Nanobody mutations against a DUF3592 domain-containing protein

The target was a DUF3592 domain-containing protein from a Betaproteobacteria bacterium.

Target sequence: MKRLIPLMLLPWIGYAISGEITKQYWFDGEVERMGNETRFSTLMVTYQQTIDPNKRVNCTVFNKNGKTIAGASKRSSAYIAHLSFKLKDKYRYQQVEVACE

Starting nanobody, numbered sequentially along the chain: QVQLVESGGRLVQTGGSLRLSCAASGDTSNIDLMGWFRQAPGKEREFVAAISSDALDIYYADSVAGRFTISRDNAKNTVALQMNSLKPEDTAIYYCAASALLRGGRIENYWGQGTQVTVSS

The two are predicted to dock like this:
């Protein structure tokens, strides 16, 4: 099999995870104030895991076509990592997928 | 309807500290996230910090992590940003922002008018 399976077609692609995304927010209030001139919104993710209280968590954001659009790394405190991503505003209206390890 | 009023912006020296405050008034019961954005001249507005209503989720931009601390007082409906080890790159108008979850799952966003922070060399 030489064909890659798109990530979005495997709902359990995170099956090697020991944690989960417990919260996901868009903080995008600048759009209304600036009309259509803002280019970016902030996606905020809380990731909780049980392996290492200080684990360095790496998260990747994918668009609806499975293309990587952002990445971030944060060291956990008490098993929890809080990550933020600066994303083009158009991705707020698309179903993005976040995967963390 | 929510109104946000920032205070505390001023001129400070490199390496200095400054505390910004933001008071929310009006229908504040549905506010979930409060936080700060900033905009330097000629640059796009950027995220600085945010804090959830229960204060359990705290988010920082990489450029300010370890130097800035956000805190929230729900009894007073205020959010504060303690800024330490200030750099000239921190010079910007700082905007308080809030996100409210309304009936039917709608999210409504509110902004303050901004407070100027200037960090001199």
């Amino acid at each position: 099999m030489k064909r890659l399976i798109p990530l979005m077609l495997l709902p359990w692609i995170g099956y090697a995870i020991s944690g989960e995304i417990t919260k996901q927010y868009w903080f995008d209030g600048e759009v209304e104030r600036m009309g259509n001139e803002t280019r970016f919104s902030t996606l905020m993710v809380t990731y909780q895991q049980t392996i290492d209280p200080n684990k360095r968590v790496n998260c990747t954001v994918f668009n609806k076509n499975g293309k990587t659009i952002a990445g971030a790394s944060k060291r956990s405190s008490a098993y929890i990592a809080h990550l933020s991503f600066k994303l083009k505003d158009k991705y707020r209206y698309q179903q993005v997928e976040v995967a963390c390890e | 309807q929510v109104q946000l009023v920032e205070s505390g912006g001023r001129l400070v020296q490199t390496g200095g500290s400054l505390r910004l405050s933001c008071a929310a008034s009006g229908d504040t019961s549905n506010i979930d996230l409060m936080g700060w954005f900033r905009q330097a001249p000629g640059k796009e507005r950027e995220f600085v910090a945010a804090i959830s209503s229960d204060a359990l989720d705290i988010y920082y931009a990489d450029s300010v992590a370890g130097r800035f601390t956000i805190s929230r007082d729900n009894a007073k409906n205020t959010v504060a940003l303690q800024m330490n080890s200030l750099k000239p790159e921190d010079t910007a108008i700082y905007y308080c922002a809030a996100s409210a979850l309304l009936r039917g799952g709608r999210i409504e966003n509110y902004w303050g008018q901004g407070t100027q922070v200037t960090v001199s060399s």

All structures and binding outcomes here were computed, and none came from measurement.

Round 1. D32W replaced a CDR1 aspartate that only grazed target Tyr25. Predicted affinity was far lower, and the starting design remained the template. No reliable complex emerged, so the cause was unclear, though the bulky indole may have disturbed the loop.

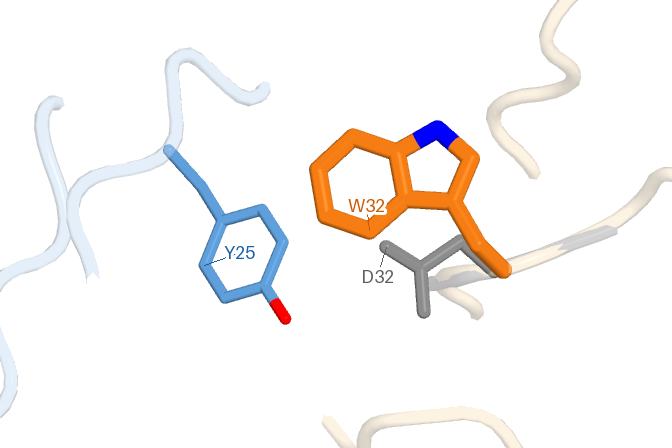
D32W overlaid on the starting pose near target Tyr25, with the old side chain gray, the new one orange and target residues blue. Dashes in these pictures mark polar contacts in a single prediction; the discussion ignores those that don't recur across predictions.

Round 2. Y59W changed a CDR2 tyrosine that lay against target Tyr25, Met44, Val45 and His82 and hydrogen-bonded to Thr46. The modelled interaction got stronger, and this variant became the template. Trp59 kept all four packing partners, added Leu83 and traded the Thr46 bond for bonds to the Val45 and Leu83 backbone. The larger ring probably covered these strands more fully.

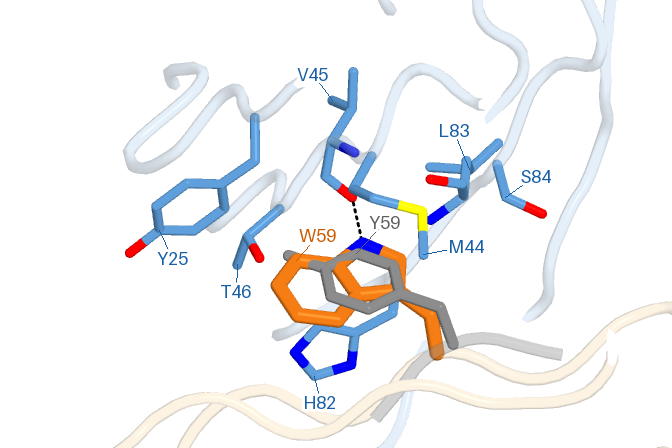
Y59W among target Tyr25, Met44, Val45, Thr46, His82 and Leu83.

Round 3. I58N and W59N altered adjacent CDR2 positions: Ile58, whose backbone bonded to target His82, and the newly placed tryptophan. The pair was predicted to be very harmful and was dropped. No credible pose remained. Losing the ring's broad contact was the likeliest cause, although Asn58 may have contributed.

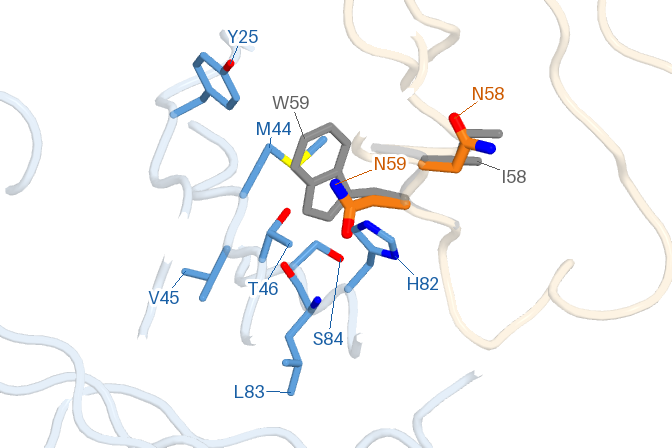
I58N and W59N overlaid on the template's pose near target Tyr25, Met44, Val45 and His82.

Round 4. I58T revisited the residue bonded to target His82, while S99Q lengthened a CDR3 serine resting on target Phe27. Together they were predicted to improve binding, and both entered the template. Gln99 kept Phe27 and reached the backbone of target Trp26 with a hydrogen bond, whereas Thr58 hardly met His82. Binder Leu33 gained target Met44, and the backbone bond of binder Tyr60 moved from Lys74 to Ser84. Glutamine's reach was a plausible benefit, but neither mutation was tested alone.

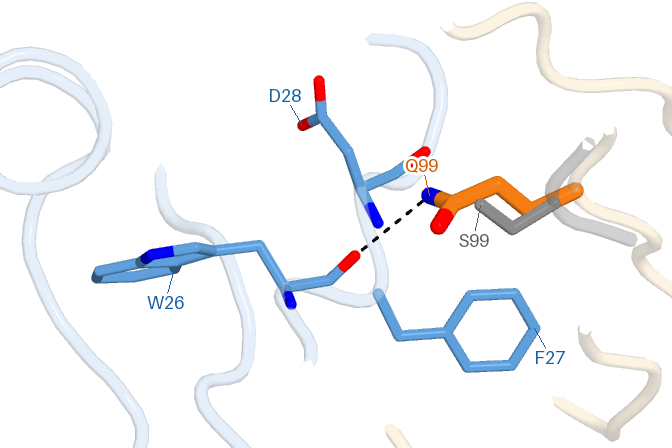
S99Q beside target Trp26, Phe27 and Asp28.

Round 5. D57E extended a CDR2 aspartate that formed a salt bridge with target Lys23 and hydrogen bonds with Thr46 and His82; T58Q changed its neighbor, which skimmed His82. Predicted affinity was lower, so the template stood. Glu57 kept those bonds, but binder Asp54 lost its own bridge to Lys23, and Trp59 stopped packing against target Val45. The longer side chains may have shifted CDR2.

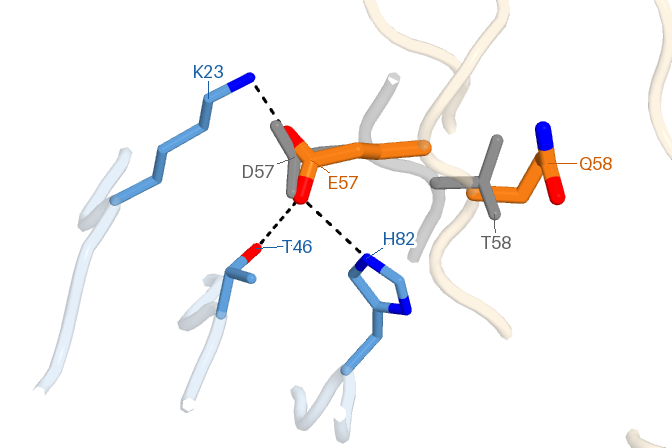
D57E and T58Q with target Lys23, Thr46 and His82.

Round 6. S53R changed a CDR2 serine with no lasting target contact, and N109Q lengthened a CDR3 asparagine bonded to the backbone of target Asp28. The pair was predicted to be helpful and was carried forward. Gln109 retained the bond and added packing against Phe27 and Asp28, while binder Phe37 gained target Gly29. Arg53 found no steady partner, so the contacts pointed toward Gln109 without proving it responsible.

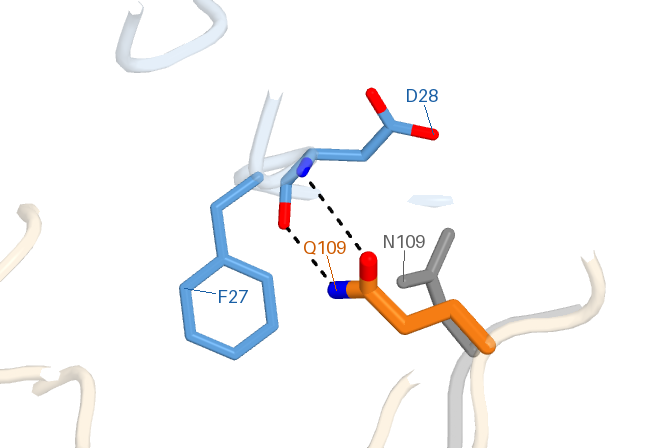
N109Q next to target Phe27 and Asp28.

Round 7. A50P replaced a CDR2 alanine nestled against target Phe27 and Met44, and T58N replaced the threonine near target His82. The modelled interaction became much weaker, and neither was kept. The nanobody had no convincing pose. Proline, lacking a backbone NH, might have distorted the strand carrying position 50.

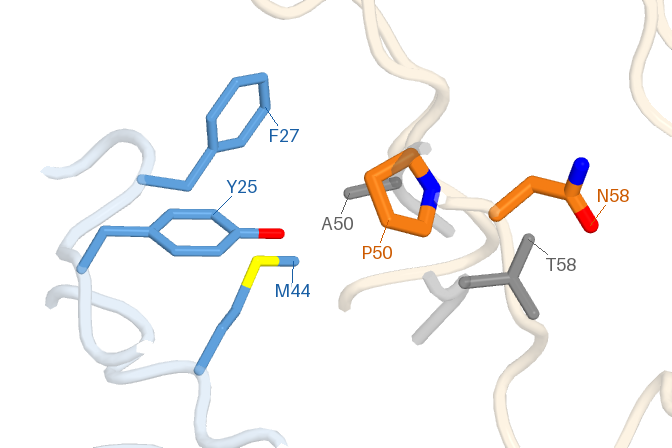
A50P and T58N, shown with target Tyr25, Phe27 and Met44.

Round 8. Q99L and Q109R replaced the two CDR3 glutamines that touched target Phe27 and bonded to the Trp26 and Asp28 backbone, respectively. They were predicted to impair binding severely and were discarded. Leu99 still met Phe27, but its side chain could not hydrogen-bond. Arg109 bonded to the Trp26 and Phe27 backbone instead of Asp28 and lay close to target Arg92. Charge repulsion and the lost glutamine bonds may both have mattered, and binder Leu33 and Ala50 also lost target Met44.

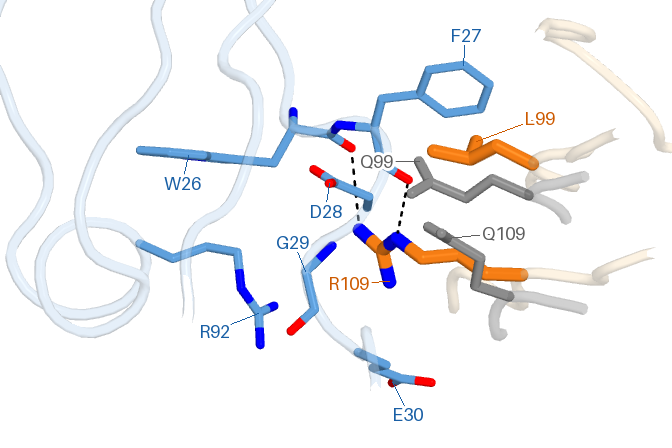
Q99L and Q109R near target Trp26, Phe27, Asp28 and Arg92.

Round 9. D57E again lengthened the aspartate engaging target Lys23, Thr46 and His82, this time with T58I restoring the isoleucine beside it. Predicted affinity fell far below the template's, and the pair was set aside. Glu57 kept the salt bridge but lost both hydrogen bonds. As in round 5, binder Asp54 lost Lys23 and Trp59 lost packing with Val45, suggesting that the shorter aspartate fitted better.

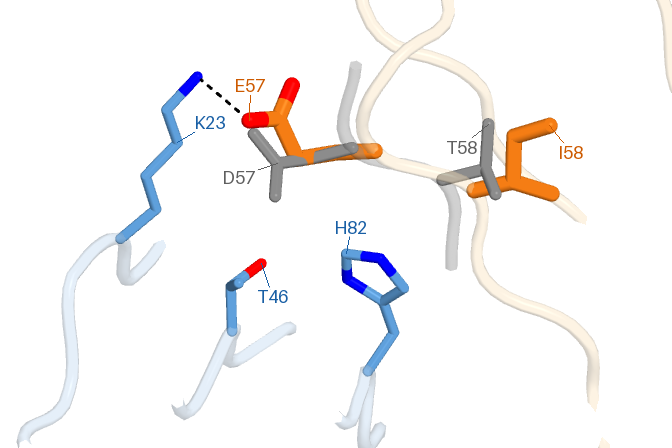
D57E and T58I facing target Lys23, Thr46 and His82.

Round 10. M34W enlarged a CDR1 methionine in marginal contact with target Phe27. It was predicted to be harmless but no real help, and the template kept Met34. Trp34 was equally peripheral, probably because this side chain pointed away from the target.

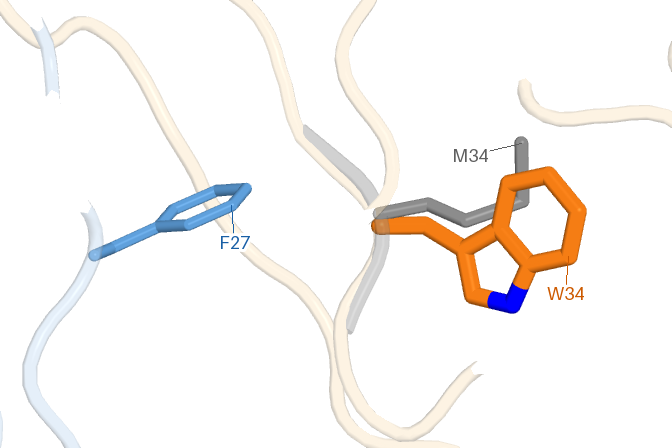
M34W near target Phe27.

Round 11. W59A removed the ring that spanned target Tyr25, Met44, Val45 and His82 and bonded to the Val45 backbone. The modelled interaction got far weaker, so Trp59 stayed. No dependable pose was left. This single mutation supported the inference that a large aromatic group here anchored the interface.

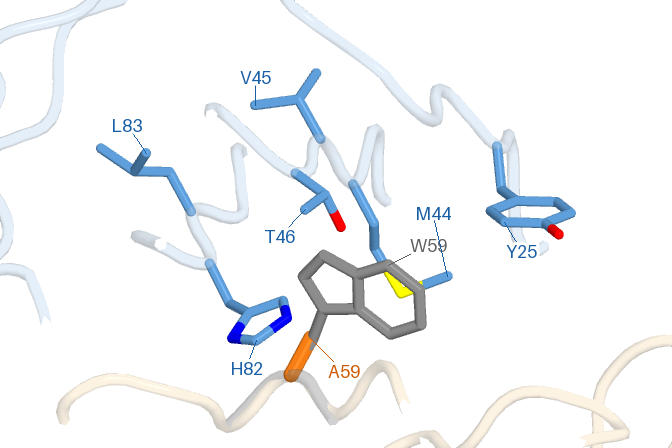
W59A overlaid on the template's pose among target Tyr25, Met44, Val45 and His82.

Round 12. L33E changed a CDR1 leucine packed against target Tyr25, Phe27 and Met44, and T58Q changed the threonine brushing His82. The combination was predicted to be very harmful and went no further. It gave no trustworthy complex. Since Gln58 had allowed a pose in round 5, burying a charge among nonpolar side chains was the likelier problem.

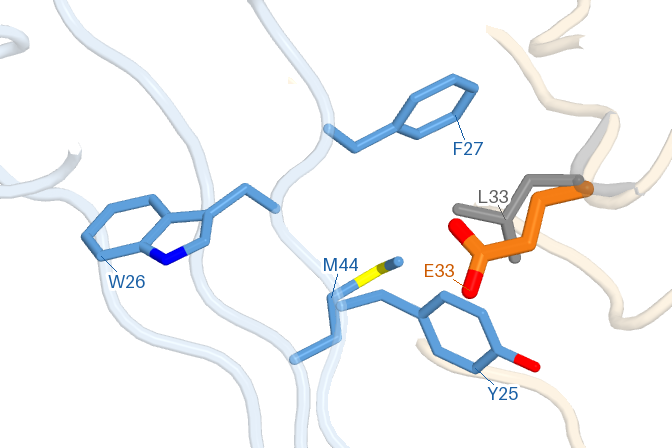
L33E overlaid on the template's pose beside target Tyr25, Phe27 and Met44.

Round 13. Q109Y replaced the glutamine that contacted target Phe27 and bonded to the Asp28 backbone. Predicted affinity was lower, and Gln109 was retained. Tyr109 spread from Phe27 to Glu30 but made no hydrogen bond, while binder Phe37 lost target Gly29 and Ala97 lost Phe27. Wider coverage apparently could not repay these losses.

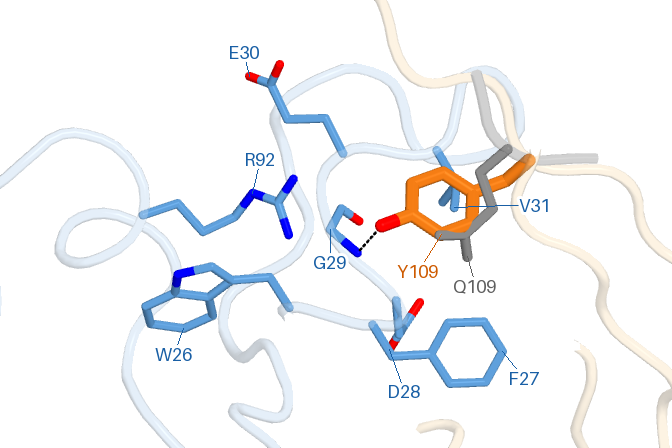
Q109Y along target Phe27, Asp28, Gly29 and Glu30.

Round 14. G35Y gave a side chain to a CDR1 glycine at the fringe of target Phe27, and T58L replaced the threonine by His82. They were predicted to impair binding greatly, leaving the template unchanged. No reliable pose was found; tyrosine may have crowded the space that Phe27 needed.

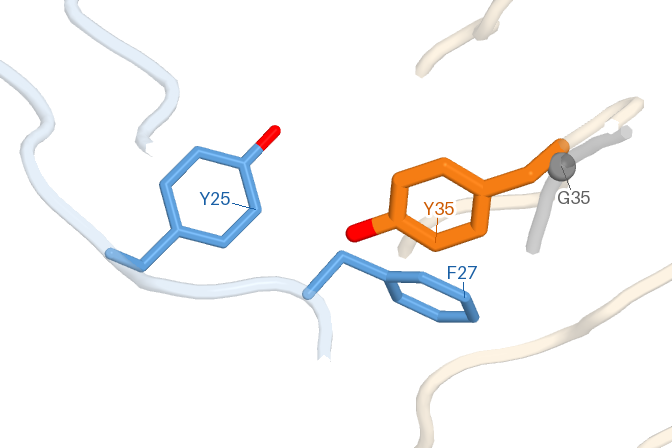
G35Y with target Tyr25 and Phe27.

Round 15. A50L enlarged the alanine against target Phe27 and Met44, while D57P replaced the aspartate bonded to Lys23, Thr46 and His82. The modelled interaction weakened sharply, and both were rejected. The complex had no well-defined arrangement. Proline could supply none of the carboxylate's bonds, and leucine may have added crowding.

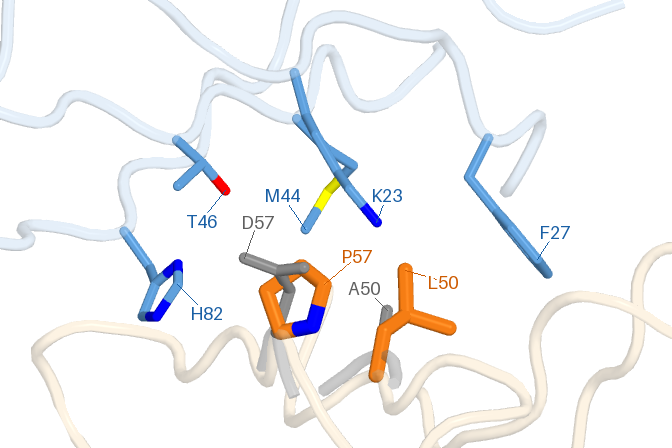
A50L and D57P with target Lys23, Phe27, Met44, Thr46 and His82.

Round 16. L33F and G35L added bulk to CDR1, where Leu33 met target Tyr25, Phe27 and Met44 and Gly35 scarcely reached Phe27. Predicted affinity was much lower, so neither was adopted. With no credible pose to inspect, overfilling around Phe27 was only a possible explanation.

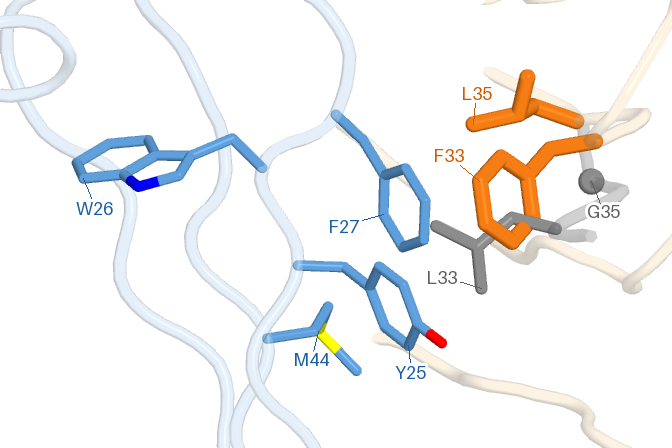
L33F and G35L near target Tyr25, Phe27 and Met44.

Round 17. L33V shortened one binder residue touching target Phe27 and Met44, and A50L enlarged another. The exchange was predicted to be very harmful and was not kept. Both new residues retained their partners, but binder framework Phe47 lost Phe27 and Met44, and Trp59 lost packing with Val45. Leu50 may have displaced the neighboring Phe47.

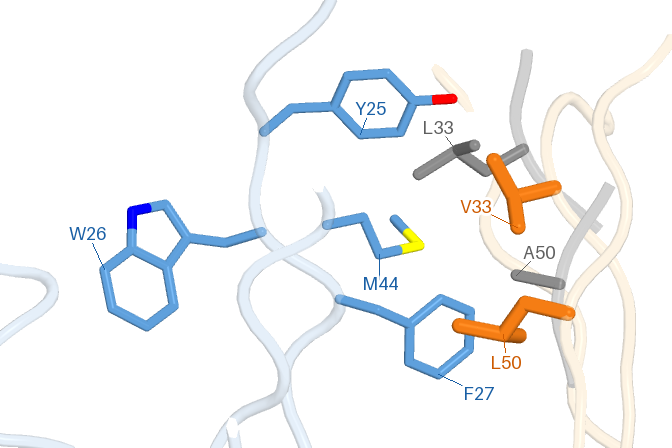
L33V and A50L against target Tyr25, Phe27 and Met44.

Round 18. G35R put a long, charged side chain on the glycine near target Phe27, and D57G removed the carboxylate holding Lys23, Thr46 and His82. The modelled interaction was far weaker, and the template stayed. No convincing complex formed. Either crowding at position 35 or the missing polar bonds could have been responsible.

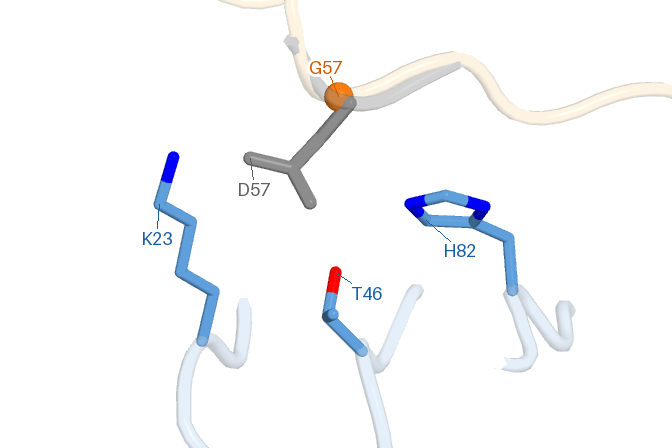
D57G overlaid on the template's pose near target Lys23, Thr46 and His82.

Round 19. L33Y replaced the leucine contacting target Tyr25, Phe27 and Met44, and A97T enlarged a CDR3 alanine resting on Phe27. Predicted affinity dropped steeply, and both were left out. Thr97 kept Phe27, but Tyr33 lost Met44. Binder Gln109 also lost Phe27, Asp54 lost Lys23 and Trp59 lost packing with Val45, suggesting that the added bulk had shifted the whole fit.

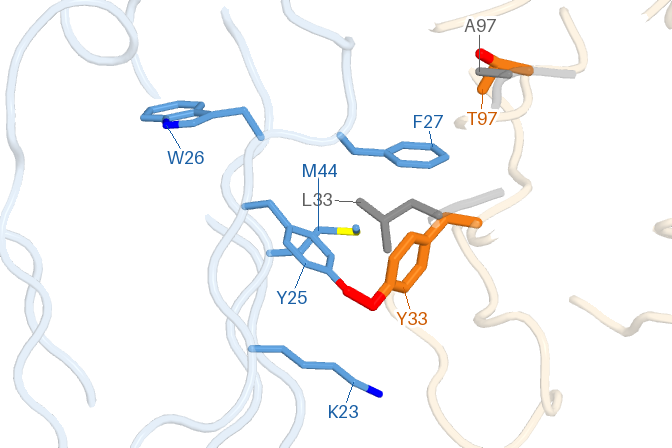
L33Y and A97T with target Lys23, Tyr25, Phe27 and Met44.

The best design was the round 6 template, carrying S53R, I58T, Y59W, S99Q and N109Q. Its predicted affinity was far higher than the starting design's, and its interface was modelled with confidence.

Final sequence: QVQLVESGGRLVQTGGSLRLSCAASGDTSNIDLMGWFRQAPGKEREFVAAISRDALDTWYADSVAGRFTISRDNAKNTVALQMNSLKPEDTAIYYCAAQALLRGGRIEQYWGQGTQVTVSS

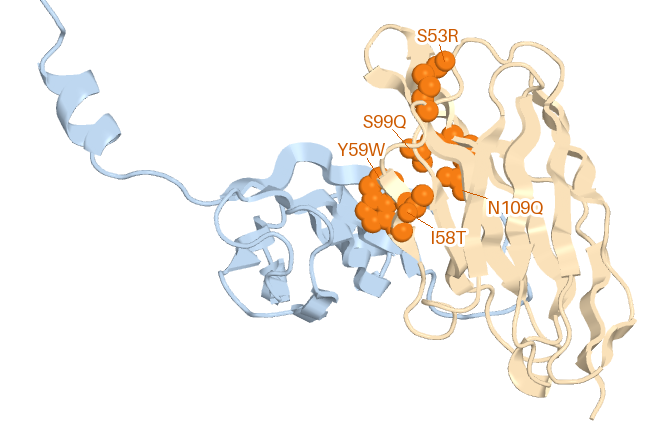
The final complex, with the target pale blue, the binder pale orange and side chains that differ from the start as orange spheres.

The predictions favored a close nonpolar fit around target Phe27 and Met44, supplied by binder Leu33, Phe37, Phe47, Ala50 and Ala97. They also favored a large aromatic residue at binder position 59, with tryptophan the best tried, across target Tyr25, Met44, Val45 and His82.

Polar contacts bordered this patch. The preferred designs kept binder Asp54 and Asp57 on target Lys23, with Asp57 also bonding to Thr46 and His82, and used glutamines at 99 and 109 to reach the target backbone at Trp26 and Asp28. Binder framework Glu44, Arg45 and Asp62 formed salt bridges with target Lys86, Glu30 and Lys74 in the final model, but were never varied.

The clearest things to avoid, by these predictions, were alanine at binder position 59, tryptophan at 32 and tyrosine at 109. Larger residues at 35, 50 or 97, any replacement tried for Leu33 or Asp57, and arginine at 109 near target Arg92 were also disfavored, although those appeared only in paired mutations.